# Reshaping an antibody Fv against the ribonuclease VapC

The starting design is an antibody Fv that sits across a largely helical face of VapC, a bacterial ribonuclease, with its light chain (LC) making most of the contact and its heavy chain (HC) holding one edge. All the structures and effects described here are model predictions, and none has been checked by experiment.

Target sequence: MENRVVIDTSVFLAILLQENDAKQYRQALLDIHKALVSSATMVEMYIVVSHRLGAEGIILLNQMLASDLFEVKSVTPEQAEIAQNGYLRYGKGRDPAGLNFGDLFSYALAKQEDLPLLFKGFDFSKTDLQSAL

Starting design: VH: QVQLVESGGVVVQPGGSLRLSCAASGFTFRYVFMHWVRQAPGKGLEWVSLISDQGDYTHYSDSVKGRFTISRDNSKNSLYLQMNSLRTEDTALYYCAKFQNYVGGKYYIDAWGQGTLVTVSS VL: QSVLTQPPSASGTPGQRVTISCSGSSANILLLFVNWYQHLPGTAPKLLIYSRSKRPSGVPDRFSGSKSGTSASLAISGLQSEDEADYYCAALDLNARYVFGGGTKLTVL

Co-folded model of the target and the binder:
Amino acid sequence: MENRVVIDTSVFLAILLQENDAKQYRQALLDIHKALVSSATMVEMYIVVSHRLGAEGIILLNQMLASDLFEVKSVTPEQAEIAQNGYLRYGKGRDPAGLNFGDLFSYALAKQEDLPLLFKGFDFSKTDLQSAL
Amino acid sequence: QVQLVESGGVVVQPGGSLRLSCAASGFTFRYVFMHWVRQAPGKGLEWVSLISDQGDYTHYSDSVKGRFTISRDNSKNSLYLQMNSLRTEDTALYYCAKFQNYVGGKYYIDAWGQGTLVTVSS
Amino acid sequence: QSVLTQPPSASGTPGQRVTISCSGSSANILLLFVNWYQHLPGTAPKLLIYSRSKRPSGVPDRFSGSKSGTSASLAISGLQSEDEADYYCAALDLNARYVFGGGTKLTVL
């Protein structure tokens, strides 16, 4: 009944930067019931958005994250173990997926929750995660 | 108790200038973004401008950009709106509004003043 | 740029449930973030709903916000005569402009 996903930093950036392909991610958010966000992903978003868009970007990100659509999830020791295994299998320099440090938290949350991931780009498409798009 | 008290609204001729003030109390003014919102007679609410907590970011609606300037003095807990090149369509009740900025990204107007009336007519 | 559209009026009788819609133009994503304000003319506006569905302390639980299809909705259950007011949806657009809907005048019959 409920359409639940995990959302990666790349999707927030596509929307906030109004990238050419942002329409599909906006539509996906309109069609889902709940989007889970790692608290580590939240930190990454604030850093990137502050750097790229300044105060304007931060107020827009705050509005997005305040929506009842999003649920911010704590990083747990179990997720850290999942992230370690994800790095060994898909990490940058080890596999064509090339997951970086930030990617691992979205990966771990999606694996722990057994949910698809909403992402932009090719890195996650080469992993064992299901795409929400 | 949060209080926002606007002042400075008067009758003014087209092309004139006017400065509105808003005195704030009951919260830590220097930590919050502030807005001006207006309502023309018989019309709905229209956002006019915002200013960040330290005044380093300002933004304006297209209808007033280039004519109005928002500013603040955090030492006096005061918000201002300098209105130049006034037009008859600027006639409205002008509200000072406090923006909620709690940790966790709450972004809404949670307190309003009673408004000050600006009438632009010849 | 972005426009939030509301019906200009709505009505109901005491005890009924009334729904006020808010729809976006091309992007619709603003509907995920809307706030709802109640405005009795002659008074300051009052926040009723923030972040689409969250209710601030002191607002009765008969006020609720939700998504309905391609629009955001404010619902008022157990309608009371004091609910007669103007109602506005609002959100920041993607260019950081705060956008109000056109407003809905609610009449309690």

Numbering runs sequentially along each chain rather than following an antibody scheme. Binder residues carry HC or LC, and residues without a prefix belong to the target.

In CDR-L1, LC Ile29 lies against Ile15 and Arg26, LC Leu32 against Leu30 and Leu69, and LC Phe33 across Gln63, Met64 and Ser67. CDR-L2 hydrogen-bonds to the target loop around Asp68, while CDR-L3 reaches Ile15, Gln18, Glu56, Leu60 and Gln63. On the other side, HC Phe33, HC Tyr57 and HC Tyr107 meet the helix bearing Glu56, Ile59 and Asn62.

## Mutant 1: LC I29F and LC A96K

Together, LC I29F and LC A96K are predicted to be severely damaging. LC Ile29 packs against Ile15 and Arg26, and LC Ala96 against Glu56, but the mutant cannot be placed reliably on the target. A lysine beside a glutamate looks attractive, yet both replacements add bulk at existing contacts. Crowding by either is plausible, and the starting design remains the working design.

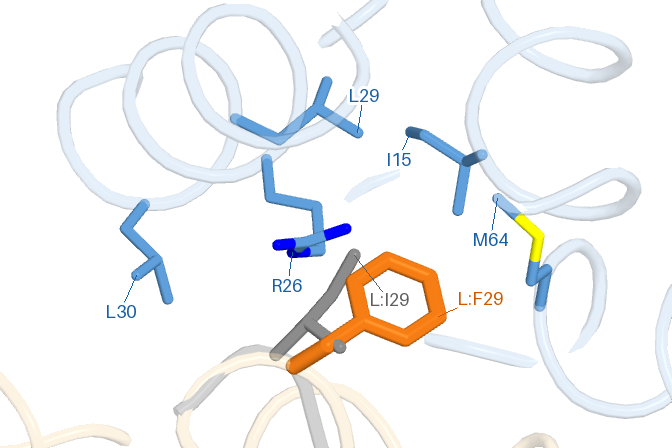
LC I29F is shown with target Ile15, Arg26, Leu29, Leu30 and Met64; in the close-ups, the old side chain is gray, the new one orange and the target's residues blue. These views use one predicted model apiece and draw its polar contacts as dashes; only those that persist from model to model count as bonds in the text.

## Mutant 2: LC D93E

With LC D93E, the modelled interaction gets much weaker. LC Asp93 only grazes Leu60, and glutamate keeps its charge while adding one methylene, yet the position of the Fv becomes uncertain. The contacts do not explain this, though the aspartate might help shape CDR-L3. It stays.

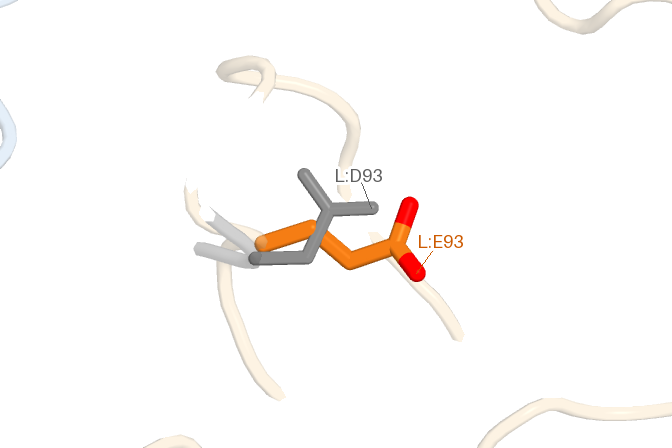
LC D93E is shown alone, with no target residue near enough to draw.

## Mutant 3: LC L32I

The LC L32I mutant scores below the working design. LC Leu32 rests on Leu30 and Leu69, with its backbone hydrogen-bonded to Ser67, whereas the isoleucine version has no dependable binding geometry. The two are equally hydrophobic, so branching next to the backbone may be the difficulty. The change is dropped.

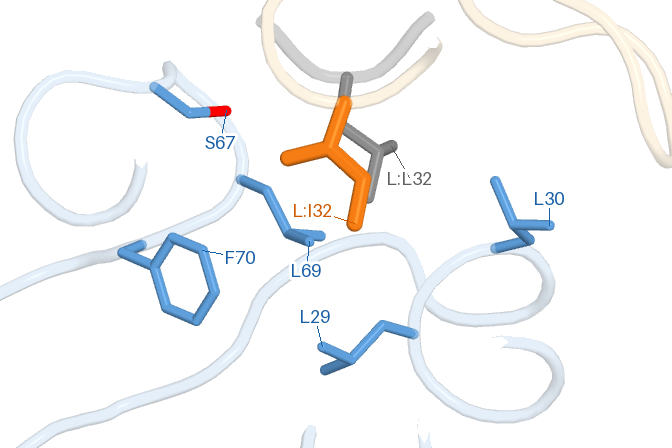
LC L32I is shown among target Leu29, Leu30, Ser67, Leu69 and Phe70.

## Mutant 4: LC R52N, LC S53R and LC K54N

Rewriting CDR-L2 with LC R52N, LC S53R and LC K54N is expected to enhance affinity. The hydrogen bond from LC Ser53 to Asp68 becomes a salt bridge from LC Arg53. Neither asparagine keeps a steady contact, so the marginal approach of LC Arg52 to Asp68 and the bond from LC Lys54 to the Ala66 backbone both go.

The Fv also shifts. LC Ile29 leaves Ile15 and Arg26, and HC Tyr107 stops packing on Asn62, while LC Ser26 engages Arg26 and the HC Gly105 backbone bonds to Gln63. A well-placed positive charge is an appealing explanation, but it cannot be separated from the other changes or the movement. All three enter the working design.

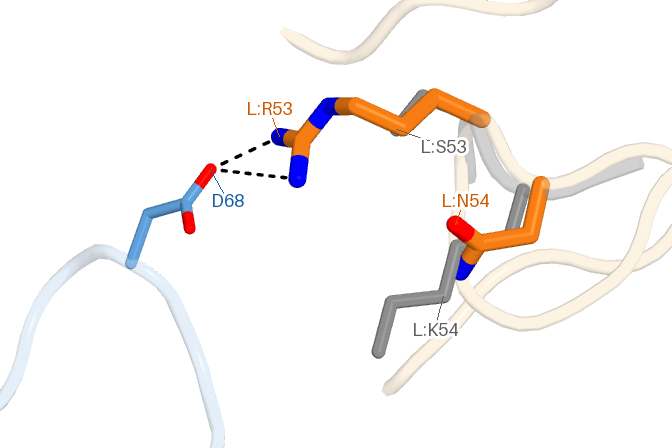
LC S53R and LC K54N are shown near target Asp68, with the old binder superimposed on the new pose.

## Mutant 5: LC L30G, LC L31V and LC L94F

The combination of LC L30G, LC L31V and LC L94F is predicted to be tolerated, with no real gain. LC Gly30 nearly loses touch with the target's Leu30, and LC Val31 keeps Arg26 and Met64 but no longer reaches Ile15 or Phe70. LC Phe94 spreads from Ile15 onto Leu16, Arg26, Leu60 and Met64, although its backbone bond to Gln18 disappears. Packing gained by one loop may offset packing lost by the other. None of the changes is kept.

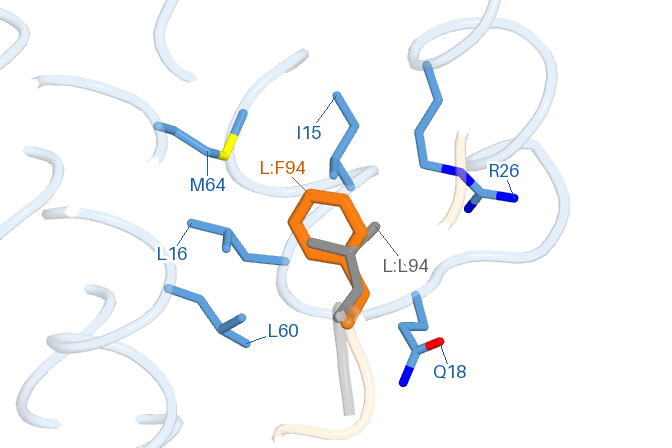
LC L94F is shown with target Ile15, Leu16, Gln18, Arg26, Leu60 and Met64.

## Mutant 6: HC N101D and LC F33N

The modelled interaction gets stronger with HC N101D and LC F33N. LC Phe33 lies over Gln63, Ala66 and Ser67, with a backbone bond to Gln63. The smaller LC Asn33 retains Ser67 and hydrogen-bonds to the Asp68 backbone, the sort of exposed polar group an amide suits. Elsewhere, HC Tyr57 picks up Ile59. HC position 101 has no steady target contact in either form, but an indirect contribution remains possible. Both changes are carried forward.

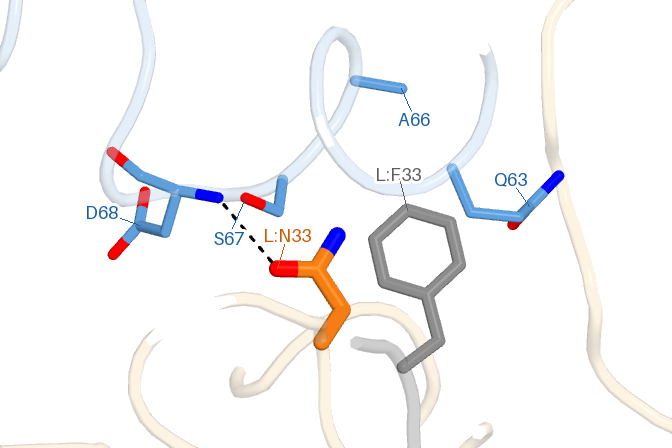
LC F33N is shown beside target Gln63, Ala66, Ser67 and Asp68.

## Mutant 7: HC G105L, LC L32V and LC N33D

Introducing HC G105L, LC L32V and LC N33D is expected to hurt. In the shifted pose, LC Leu32 packs on Gln63 and Met64, and the shorter valine reaches only Gln63. HC Leu105 exchanges the glycine's backbone bond to Gln63 for packing on Asn62, which HC Tyr107 also engages. LC Asp33 preserves the asparagine's contacts but puts a negative charge near Asp68. Lost packing and repulsion could both contribute, and the working design stands.

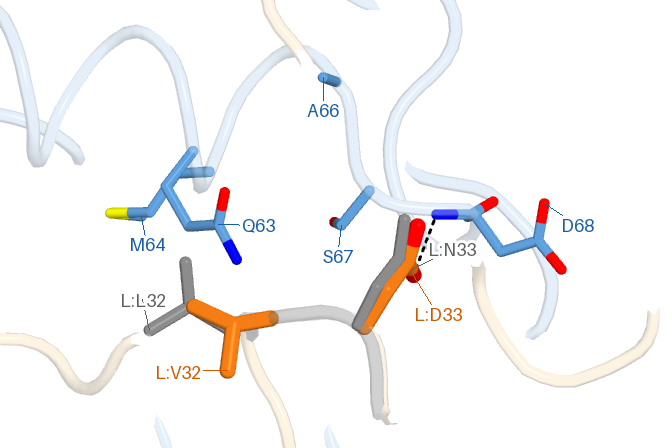
LC N33D and LC L32V are shown with target Gln63, Met64, Ala66, Ser67 and Asp68.

## Mutant 8: LC L30W

On its own, LC L30W is expected to reduce affinity. The tryptophan covers Leu29, Leu30 and Leu69, just as the leucine does. Meanwhile LC Ser26 loses Arg26 and HC Gly105 loses its bond to Gln63, though HC Tyr107 gains Asn62. The indole seems to disturb the surrounding fit without finding new partners, so LC Leu30 stays.

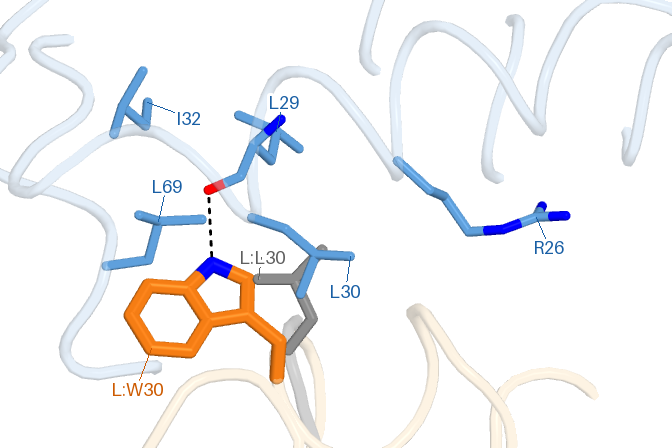
LC L30W is shown against target Arg26, Leu29, Leu30, Ile32 and Leu69.

## Mutant 9: HC Y57R, HC Y107F and LC L31F

The mutant carrying HC Y57R, HC Y107F and LC L31F scores far below the working design. Locally, much looks promising. HC Arg57 gives up Ala55 and Ile59 but forms a salt bridge with Glu56 and bonds to the Leu53 backbone. LC Phe31 adds Ile15, Leu29 and Leu69 to the leucine's partners.

However, the backbone bond from LC position 31 to Ser67 goes, as does the hold of LC Asn33 on Ser67 and Asp68. HC Phe107 keeps only Ile59, and both it and LC Leu92 lose Gln63. The new contacts may come at the expense of the middle of the interface, although no single change can be blamed. All are discarded.

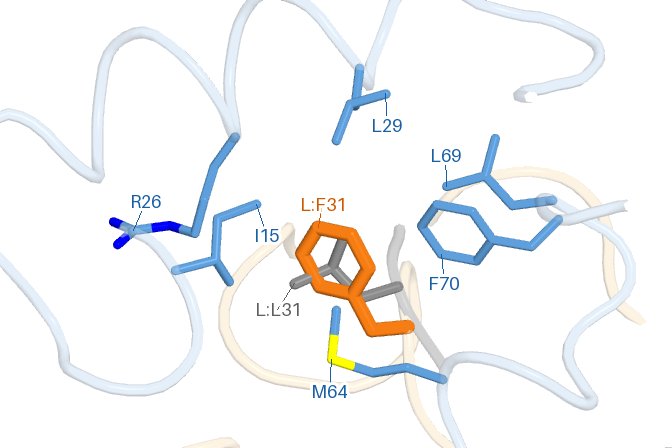
LC L31F is shown with target Ile15, Arg26, Leu29, Met64, Leu69 and Phe70.

## Mutant 10: LC L32Q

LC L32Q makes the modelled interaction weaker. Glutamine still touches Gln63 but loses Met64, and the neighboring LC Asn33 no longer bonds to the Asp68 backbone. HC Lys106 gains Ala66 as HC Gly105 loses its bond to Gln63. A polar amide is probably a poor substitute for hydrocarbon against the methionine, and the leucine is retained.

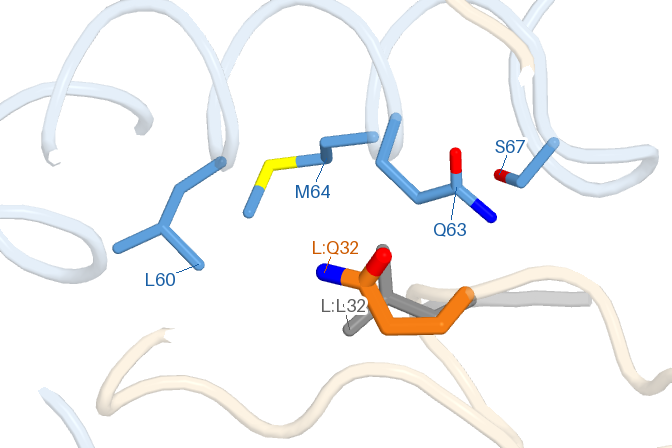
LC L32Q is shown with target Leu60, Gln63, Met64 and Ser67.

## Mutant 11: HC Y107F

Made alone, HC Y107F scores about level with the working design. The ring still packs on Ile59 and Gln63, although the backbone bond to Gln63 is gone. The hydroxyl therefore appears dispensable, and this change by itself is unlikely to explain mutant 9. With nothing gained, the tyrosine stays.

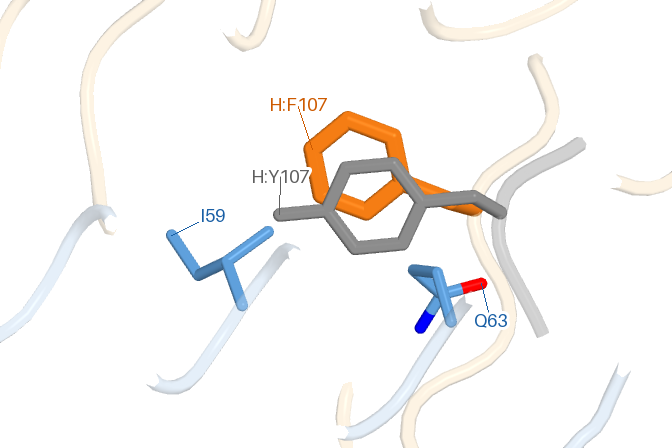
HC Y107F is shown next to target Ile59 and Gln63.

## Mutant 12: HC F33M, HC G105L and LC L94F

Combining HC F33M, HC G105L and LC L94F is expected to hurt badly. HC Met33, like the phenylalanine, only brushes Ile59. HC Leu105 again trades the Gln63 bond for Asn62, and LC Phe94 extends onto Leu16, Arg26 and Met64 while keeping Ile15 and Gln18.

The neighbors rearrange: LC Leu31 leaves Met64 for Ile15 and Leu29, LC Leu30 loses Leu69, and HC Tyr57 loses Ile59. The new ring may compete with LC Leu31, which would fit its being tolerated alongside the smaller valine in mutant 5, but the HC changes could also be responsible. The working design is unchanged.

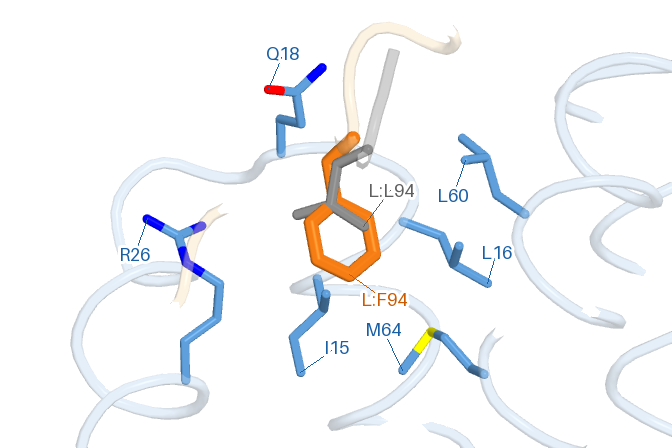
LC L94F is shown amid target Ile15, Leu16, Gln18, Arg26, Leu60 and Met64.

## Mutant 13: HC G105H and LC L94I

The pairing of HC G105H with LC L94I is predicted to be damaging. HC His105 packs on and hydrogen-bonds to Asn62 in place of the glycine's bond to Gln63. LC Ile94 touches Gln18 but loses both the backbone bond to it and the packing on Ile15. Every mutant that replaces HC Gly105 has fared worse, though always with other changes present, so a preference for glycine is only an inference. Neither change is adopted.

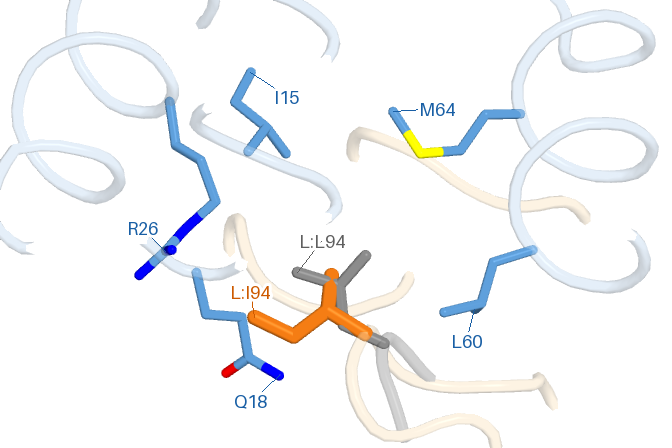
LC L94I is shown with target Ile15, Gln18, Arg26, Leu60 and Met64.

## Mutant 14: LC L32F

A single change, LC L32F, is expected to enhance affinity greatly. Phenylalanine keeps the leucine's contacts with Gln63 and Met64 and extends to Leu60. These residues lie together on one helical face, which a broad nonpolar ring probably covers more fully than leucine, valine or glutamine can.

The backbone bond to Gln63 passes from HC Gly105 to HC Tyr102, and LC Leu31 loses Arg26, so neither old contact appears essential. LC Phe32 joins the working design.

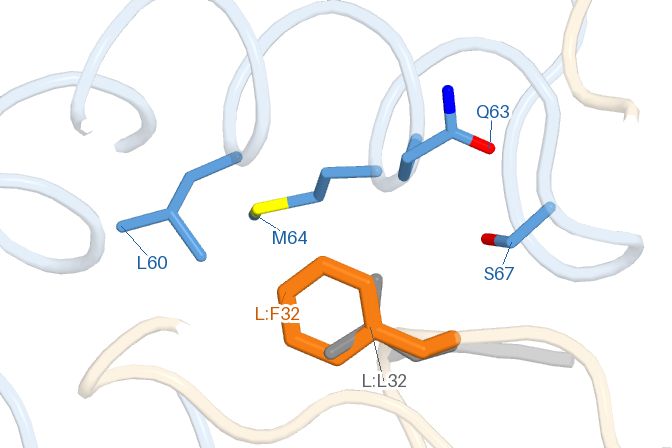
LC L32F is shown against target Leu60, Gln63, Met64 and Ser67.

## Mutant 15: HC F33Y, LC N95K and LC R97N

With HC F33Y, LC N95K and LC R97N, the modelled interaction is essentially unchanged. HC Tyr33 packs on Ile59 as the phenylalanine does, and LC position 97 has no lasting contact either way. LC Lys95 loses the asparagine's hydrogen bond to Gln18 and only skims Gln18 and Glu56. The backbone bonds from LC Leu94 to Gln18 and HC Tyr102 to Gln63 also disappear. The contacts do not show why these losses cost so little, and the changes are left out.

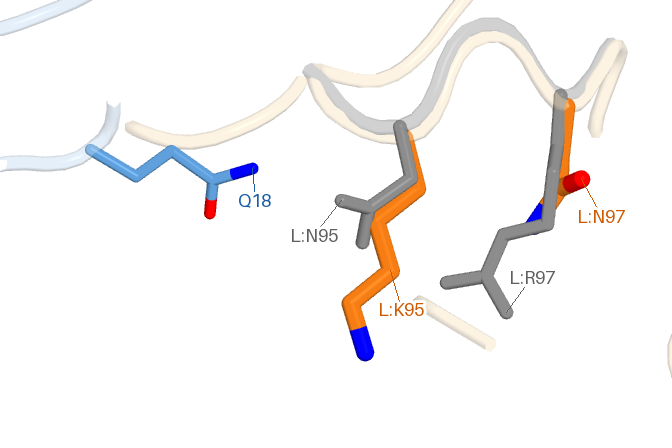
LC N95K and LC R97N are shown with target Gln18.

## The final design

The best design is mutant 14, which carries HC N101D, LC L32F, LC F33N, LC R52N, LC S53R and LC K54N. It scores far above the start, and its interface is predicted with confidence.

Final design: VH: QVQLVESGGVVVQPGGSLRLSCAASGFTFRYVFMHWVRQAPGKGLEWVSLISDQGDYTHYSDSVKGRFTISRDNSKNSLYLQMNSLRTEDTALYYCAKFQDYVGGKYYIDAWGQGTLVTVSS VL: QSVLTQPPSASGTPGQRVTISCSGSSANILLFNVNWYQHLPGTAPKLLIYSNRNRPSGVPDRFSGSKSGTSASLAISGLQSEDEADYYCAALDLNARYVFGGGTKLTVL

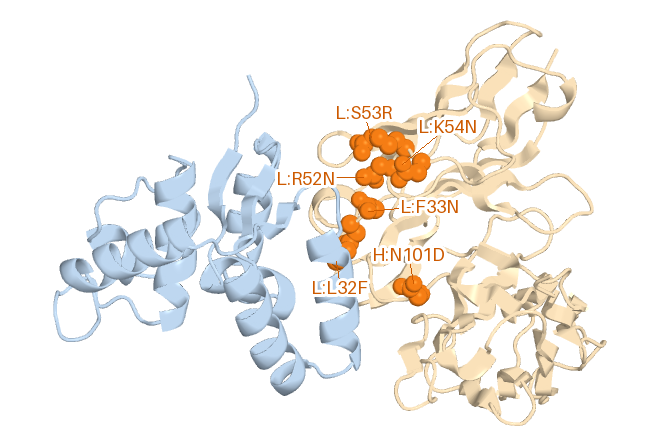
The whole final complex is shown with the target pale blue, the binder pale orange and the side chains that differ from the start as orange spheres.

## What VapC wants from a binder

The predictions favor hydrophobic coverage of Leu60, Gln63 and Met64, most clearly by phenylalanine at LC 32, supported by LC Leu92. Leucines at LC 30, 31 and 94 serve the adjoining surface of Leu29, Leu30, Leu69, Phe70 and Ile15. On the HC side, aromatic rings at 33, 57 and 107 cover Ile59, and tyrosine or phenylalanine appears acceptable at 33 and 107.

Around the rim, the models favor polar partners: asparagine at LC 33 for the Ala66 and Asp68 backbone, arginine at LC 53 for the Asp68 carboxylate, and LC Ser26 for Arg26. The first two arrived with other changes, so their individual worth is less certain.

The predictions argue against polar or β-branched residues at LC 32, tryptophan at LC 30 and glutamate at LC 93, and more tentatively against bulk at HC 105 or at LC 29 and 96. Extra packing or a new salt bridge is not reliably expected to help when it displaces the contacts running from Gln63 to Asp68.